The target was single-stranded DNA-binding protein.

Target sequence: MSVNKVILVGNVGKDPDIKYFDNGSAVANFTLATTERGYTAANGTQIPDRTEWHNIVCWRGLAKVAEQFVRKGTQVYIEGKIRSRTYDDANGVKRYVNEIYADNLELLGSRRREGEGESSYTSANESYKQPSNTSTYNSTPNVSEEDDLPF

Starting binder sequence: HNLLEEPPELENPTYEEVRRLAERTEEFMREYPPMSGRMFQYQKWAVAVVENYKEMDPDSPDMALEIYQMLRNVLREMIEIHREDERRRRAAQ

Folding the sequences together gives this model.
């Protein structure tokens, strides 16, 4: 008796790679970042943010949704199962990869922005998201989001 | 026997034929580790198809056909990419 269930909410690191098959089926892959925020510990020590990267695999209808709606920075909710595999790279080094095979994907409607966390609330009020209270560092560097996969 | 032989096209594959093609696809990936980013990406897709096979209903002809076609497609392409990668490797010597 066992359970293999993964639940993630995070931001997409790159636009999905998609493969369409001749029979109309599809598979898509993308990376997803989850971040534990840093803080200052009671003794004054600064604890940095910690980001974990996940490899997401989507099938058939979910793959098509991913291709159409998922982009670098998109915030998504994922339910799925983890599967591990190994392979030997060209140098004979064994590599381990964990992949999350999605059973459900939901778009949460926001993207992470870099540089300025001005918010959407802005925003809240009309021009509020404008820099009157922040820089407009809306430049999307944006995406900060292009971390390499660990291979 | 020959991992580089064209996988046959079948109109009504049995579950056993799907299983054999999935096993052959896994063997290909073990024998020919990726030498290029393109092959690495295709092997990710191939793994996904093999994992899909492991969850198929063995009594569903529609699933058998769908998965067989996907395995055949990805294996054929990996064979072609392998040959292209080998040609490139030799030309760089």
């Amino acid at each position: 008796m066992s359970v293999n269930k993964v639940i993630l909410v995070g931001n997409v690191g790159k636009d999905p790679d998609i493969k369409y098959f001749d029979n109309g089926s599809a598979v898509a892959n993308f990376t997803l970042a989850t971040t534990e925020r840093g803080y200052t510990a009671a003794n004054g020590t600064q604890i940095p943010d910690r980001t974990e990267w996940h490899n997401i695999v989507c099938w058939r209808g979910l793959a098509k949704v991913a291709e159409q709606f998922v982009r670098k920075g998109t915030q998504v909710y994922i339910e799925g199962k983890i599967r591990s595999r190994t392979y030997d790279d060209a140098n004979g080094v064994k590599r381990y990869v964990n992949e999350i095979y999605a059973d459900n994907l939901e778009l949460l409607g926001s993207r992470r922005r870099e540089g300025e966390g001005e918010s959407s609330y802005t925003s809240a009020n009309e021009s509020y998201k404008q820099p009157s209270n922040t820089s407009t560092y809306n430049s999307t560097p944006n995406v900060s989001e292009e971390d390499d996969l660990p291979f | 026997h020959n991992l580089l032989e064209e996988p046959p096209e079948l109109e009504n594959p049995t579950y056993e034929e799907v299983r054999r093609l999935a096993e052959r696809t896994e063997e290909f990936m073990r024998e020919y580790p990726p030498m290029s980013g393109r092959m690495f990406q295709y092997q990710k897709w191939a793994v996904a198809v093999v994992e899909n096979y492991k969850e198929m209903d063995p009594d569903s002809p529609d699933m058998a056909l769908e998965i067989y076609q996907m395995l055949r497609n990805v294996l054929r392409e990996m064979i072609e990419i392998h040959r292209e990668d080998e040609r490139r490797r030799r030309a760089a010597q």

All structures here were computed, and every verdict on binding came from a predicted score for the interface rather than a measurement.

The first round made the mutation E66W in helix 3 of the binder, where the glutamate formed a salt bridge with target R60 and a backbone hydrogen bond to target N23. The variant scored far below the starting design, which remained the template, the best design so far and the basis for the next mutation. It could not be placed on the target with confidence. Tryptophan cannot supply a negative charge to pair with arginine, and its bulk may have compounded the loss.

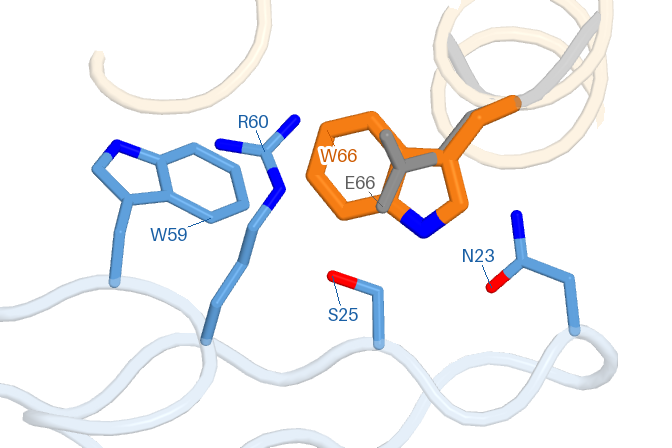
E66W laid onto the template's pose near target N23, S25, W59 and R60, with the old side chain gray, the new one orange and target residues blue. Dashes in these pictures mark polar contacts in a single prediction; some don't hold up in repeat predictions, and the text doesn't count them.

W45M altered a helix 2 tryptophan that lay against target D17, I18, K19 and V27 and hydrogen-bonded to target N29. By the score it was greatly inferior to the template, and no reliable pose emerged. A narrow, flexible methionine probably could not cover these strand residues as the broad indole ring had, and its side chain has no hydrogen bond donor.

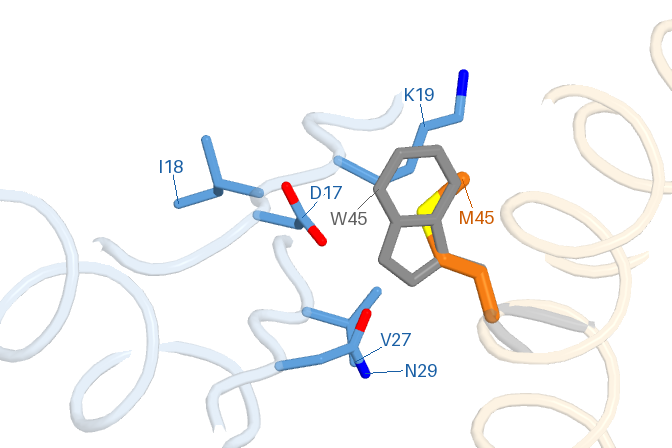
W45M superimposed on the template's pose, with target D17, I18, K19, V27 and N29.

Farther along helix 2, N52M replaced an asparagine that rested on target W59 and hydrogen-bonded to target R60. This variant scored far above the template and took its place. The methionine packed against both W59 and R60, and the pose shifted. Binder A48 left target Y101, gaining contact with target V27 and a backbone hydrogen bond to W59. Binder E51 also reached W59, while binder V49 drew away from target F21 and W59. A pliable nonpolar chain likely suited the aromatic ring and the arginine's hydrocarbon stem better than a short amide, although the rearrangement may have contributed too.

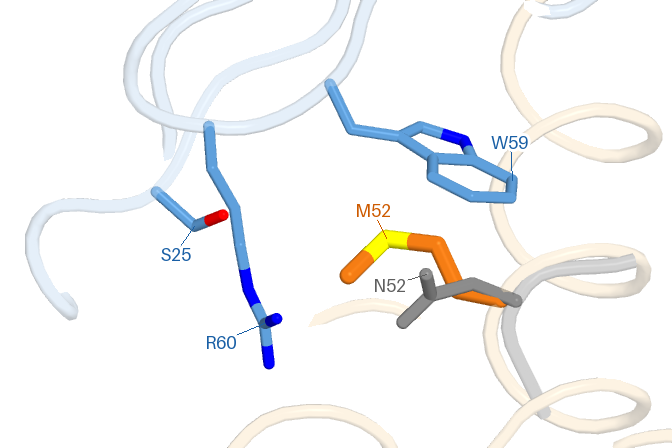
N52M beside target S25, W59 and R60.

In the new template, binder A48 sat on target V27 with its backbone bonded to target W59. The mutation A48K put the score far below the template's. The lysine reached target V27, N29 and V57 and formed a salt bridge with target E99, but it also approached the positive charge of target R85. Among other adjustments, the hydrogen bonds from binder W45 to target N29 and from binder N73 to target K19 disappeared. Repulsion and crowding plausibly outweighed the added contacts.

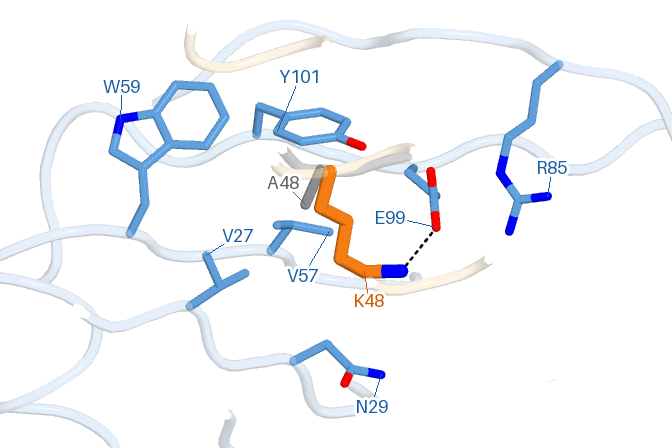
A48K among target V27, N29, V57, W59, R85 and E99.

The next round tested W45R, at the tryptophan that now covered target I18, K19 and V27 and hydrogen-bonded to target N29. The result was much inferior by the score. The binder adopted a different pose, in which the arginine lay against target L108. Since neither methionine nor arginine could stand in for it, the tryptophan's flat ring seemed to help hold the binder at its site.

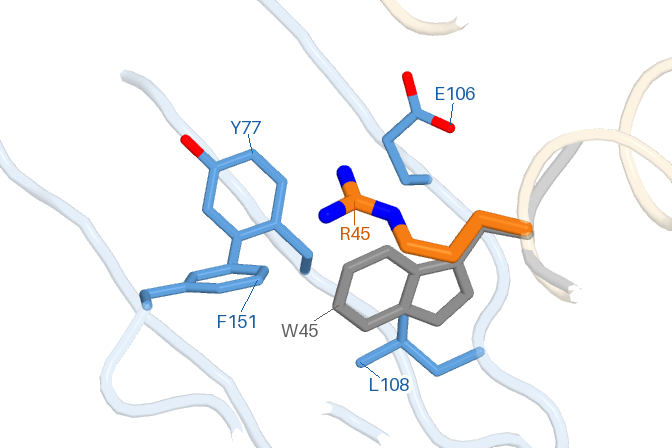
W45R with the template laid onto the variant's pose, near target Y77, E106, L108 and F151.

V49L lengthened a helix 2 side chain that only grazed target F21 and V27. It scored about level with the template and was not kept. Leucine made fuller contact with both residues, but neighboring binder A48 lost its contact with V27, so one piece of nonpolar packing may simply have been traded for another.

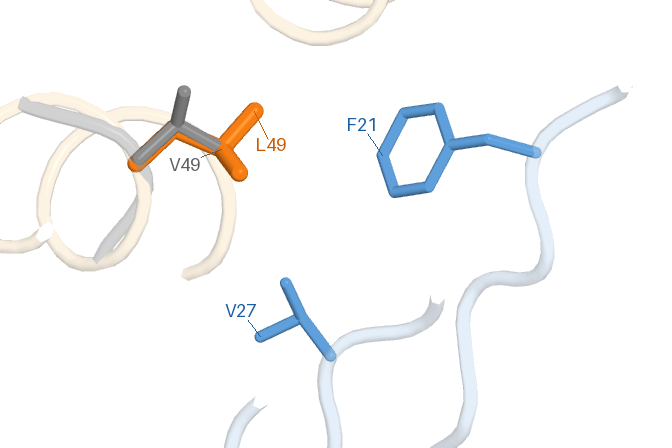
V49L next to target F21 and V27.

The mutation V47P removed a helix 2 valine that leaned on target R85. The variant fell far below the template in score. Proline still touched R85, but the pose moved. Although some packing was gained elsewhere, binder W45 lost its hydrogen bond to target N29, and binder A48 lost its links to target V27 and W59. Proline lacks the backbone amide hydrogen that a helix uses, and it probably distorted the segment carrying these residues.

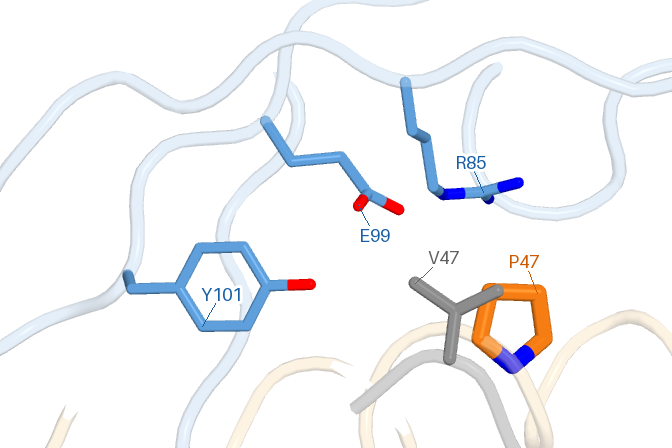
V47P with target R85, E99 and Y101.

R38E reversed the charge of a helix 2 residue that had no persistent contact with the target. The score was essentially unchanged, and the template kept its arginine. Glutamate found no steady partner either, which suggested that this position lay too far from the target for its charge to matter.

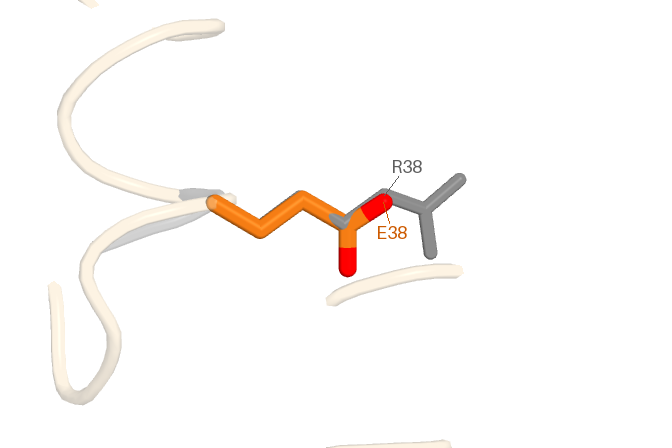
R38E on the binder, with no target residue near enough to draw.

In helix 3, Q69R exchanged a glutamine that hydrogen-bonded to target N23. The variant was neither superior nor inferior by the score, and it was set aside. Arginine lay against N23 and formed a salt bridge with target D22, while binder V49 and E66 gained packing on target F21 and R60, respectively. Binder N73, however, lost its hydrogen bond to target K19. These changes may have canceled, or a salt bridge to a loop may have offered little in competition with water.

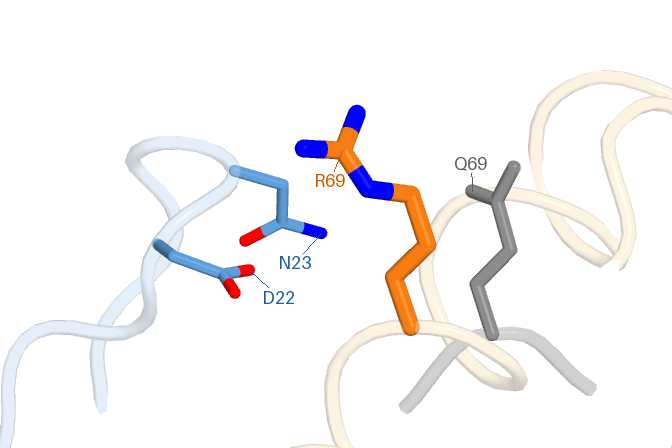
Q69R alongside target D22 and N23.

E66N put a shorter, neutral amide in place of the binder glutamate, which in this template paired with target R60, packed against and hydrogen-bonded to target S25, and made a backbone hydrogen bond to target N23. It scored below the template. The backbone bond survived, and the asparagine touched the target's terminal F151 and bonded to its backbone, but the S25 and R60 interactions were gone. So were the hydrogen bonds from binder A48 to target W59 and from binder Q69 to N23. The new contact apparently did not make up for what the carboxylate had provided.

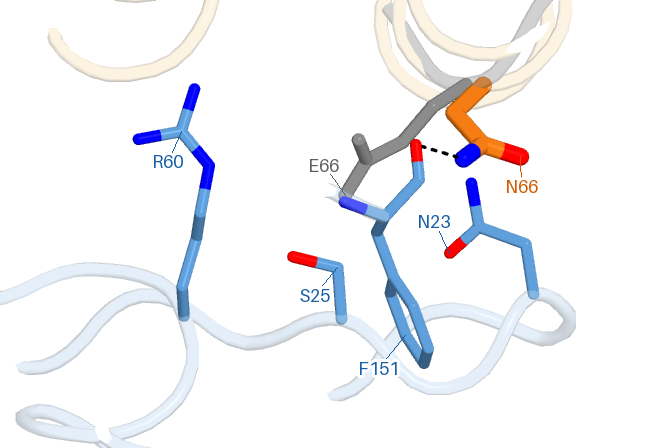
E66N with target N23, S25, R60 and F151.

The same glutamate, partner to target N23, S25 and R60, was changed in E66H. This variant was far inferior by the score, and its placement on the target was uncertain. Histidine can form hydrogen bonds, but its mostly neutral ring was presumably a poor substitute for a negative charge beside R60.

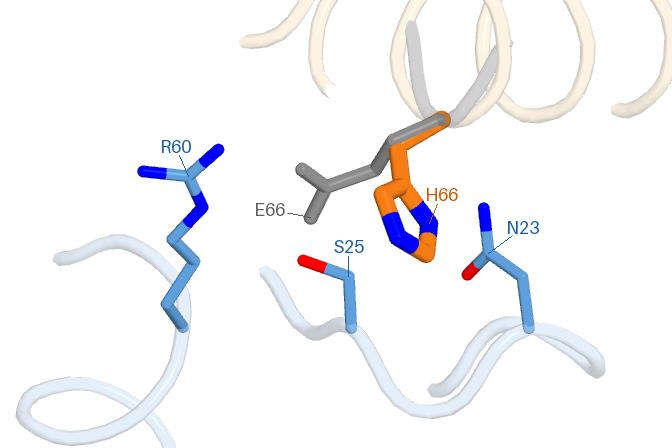
E66H laid onto the template's pose beside target N23, S25 and R60.

Q69L took away the amide through which binder Q69 hydrogen-bonded to target N23. The score stayed about where it was, and the template was retained. Leucine rested against N23, and the surrounding contacts changed just as they had with arginine. With polar, charged and nonpolar residues scoring alike, the glutamine's hydrogen bond appeared dispensable.

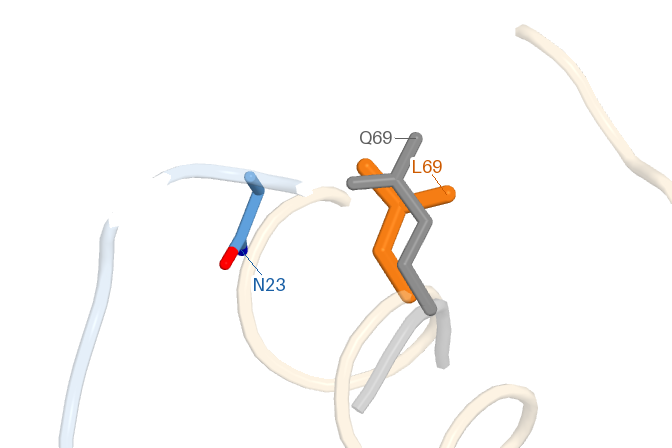
Q69L next to target N23.

With E66Y, a phenol ring replaced the binder carboxylate that engaged target S25 and R60. The variant scored far below the template and yielded no trustworthy pose. As with tryptophan and histidine, the likely difficulty was the loss of charge together with a rigid ring, for which a hydroxyl group did not compensate.

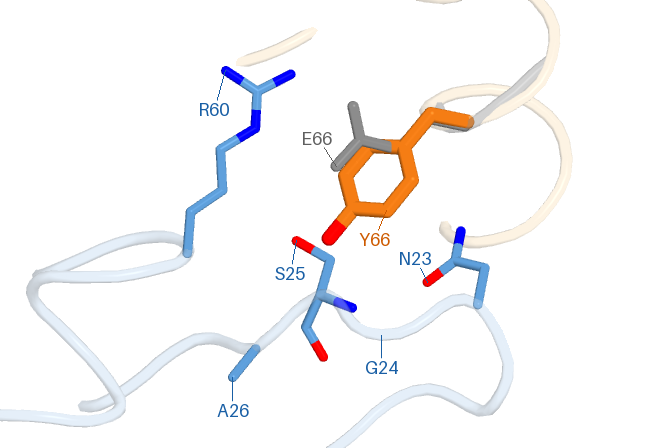
E66Y superimposed on the template's pose, with target N23, G24, S25, A26 and R60.

E66V introduced a small, branched side chain at the binder position facing target N23, S25 and R60. By the score it was greatly inferior, and the prediction settled on no dependable arrangement. Excess bulk therefore seemed unlikely to explain all the losses here. Valine offers neither charge nor side-chain hydrogen bonds, whereas asparagine, which had cost less, at least kept a compact polar group.

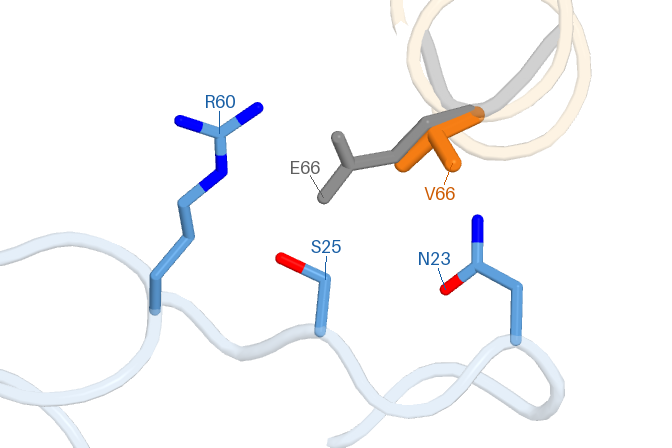
E66V laid onto the template's pose near target N23, S25 and R60.

N73Q added a methylene group to a helix 3 residue that touched target F21 and hydrogen-bonded to target K19. The variant scored above the template and succeeded it, carrying N52M along. Glutamine gave up the K19 bond but stayed on F21, and it also packed against target D22 and hydrogen-bonded to that residue's backbone. Binder V49 and Q69 gained packing on target F21 and N23, respectively. The extra length probably let the amide reach the target loop without leaving the aromatic ring.

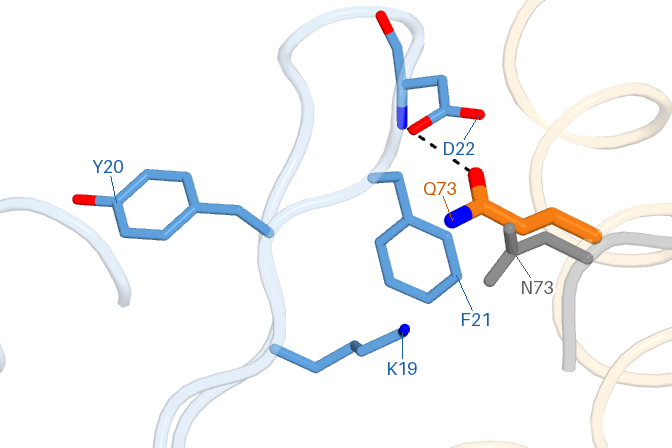
N73Q beside target K19, Y20, F21 and D22.

The mutation D62A trimmed a helix 3 aspartate that made no lasting contact with the target. It scored on a par with the new template and was not carried forward. Alanine likewise had no steady partner, which probably explained the indifference. A contact appeared between binder F40 and target L149, without evident benefit.

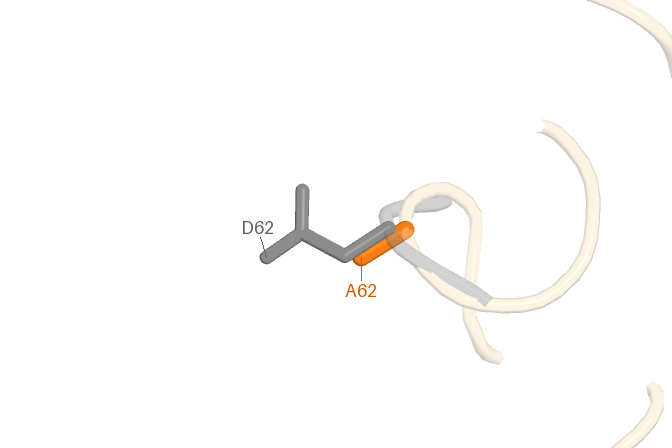
D62A on the binder, with no target residue within drawing distance.

E51I changed a helix 2 glutamate that lay against target W59, R83 and Y101 and formed a salt bridge with R83. The variant was inferior to the template by the score. Isoleucine packed against the same residues but could not pair with the arginine, which pointed to the missing charge as the likely cost.

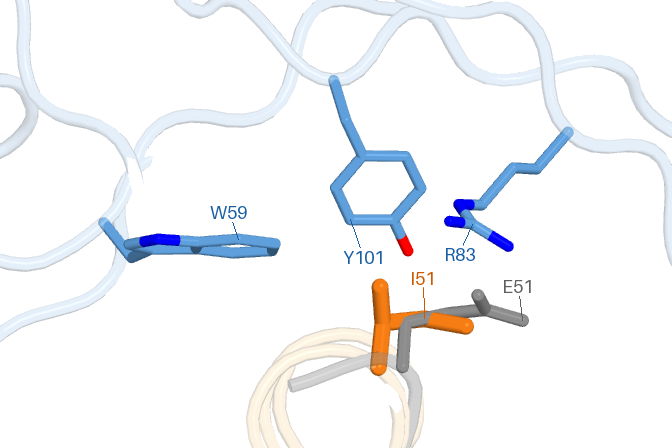
E51I among target W59, R83 and Y101.

The best design of the series combined N52M and N73Q. It scored far above the starting design, and its interface was predicted with confidence.

Final binder sequence: HNLLEEPPELENPTYEEVRRLAERTEEFMREYPPMSGRMFQYQKWAVAVVEMYKEMDPDSPDMALEIYQMLRQVLREMIEIHREDERRRRAAQ

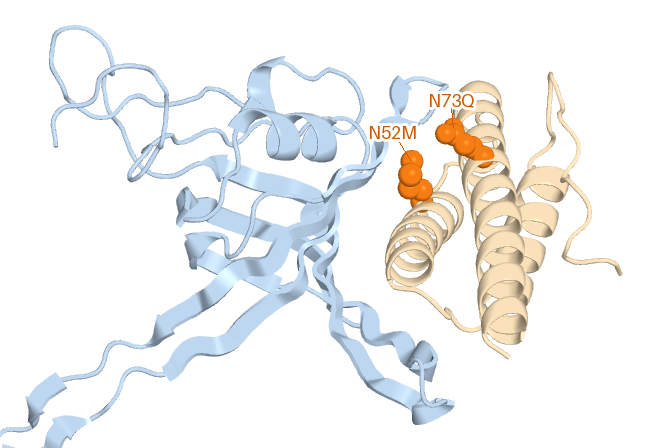
The whole final complex, with the target pale blue, the binder pale orange and the side chains changed by N52M and N73Q as orange spheres.

Against this target, the predictions favored a binder that laid nonpolar side chains over the strands and paired acidic ones with the nearby basic residues. On helix 2, that meant tryptophan at 45 across target I18, K19 and V27, a small alanine at 48 against target V27, and methionine at 52 on target W59 and R60. On helix 3, it meant glutamine at 73, long enough to span target F21 and the backbone of target D22. Glutamate was preferred at binder position 51, facing target R83, and at 66, facing target S25 and R60, where every replacement scored lower. The final model also placed binder F40 on target Y87 and binder M70 on target F21, and paired binder E55 and E77 with target R83 and K19, respectively, though these positions were never varied.

The predictions disfavored removing either tested glutamate, replacing the ring at 45 with a flexible chain, putting lysine at 48 near target R85, and introducing proline into helix 2 at 47. They tolerated the substitutions tried at binder positions 38, 49, 62 and 69, where even added packing or a new salt bridge left predicted binding about the same.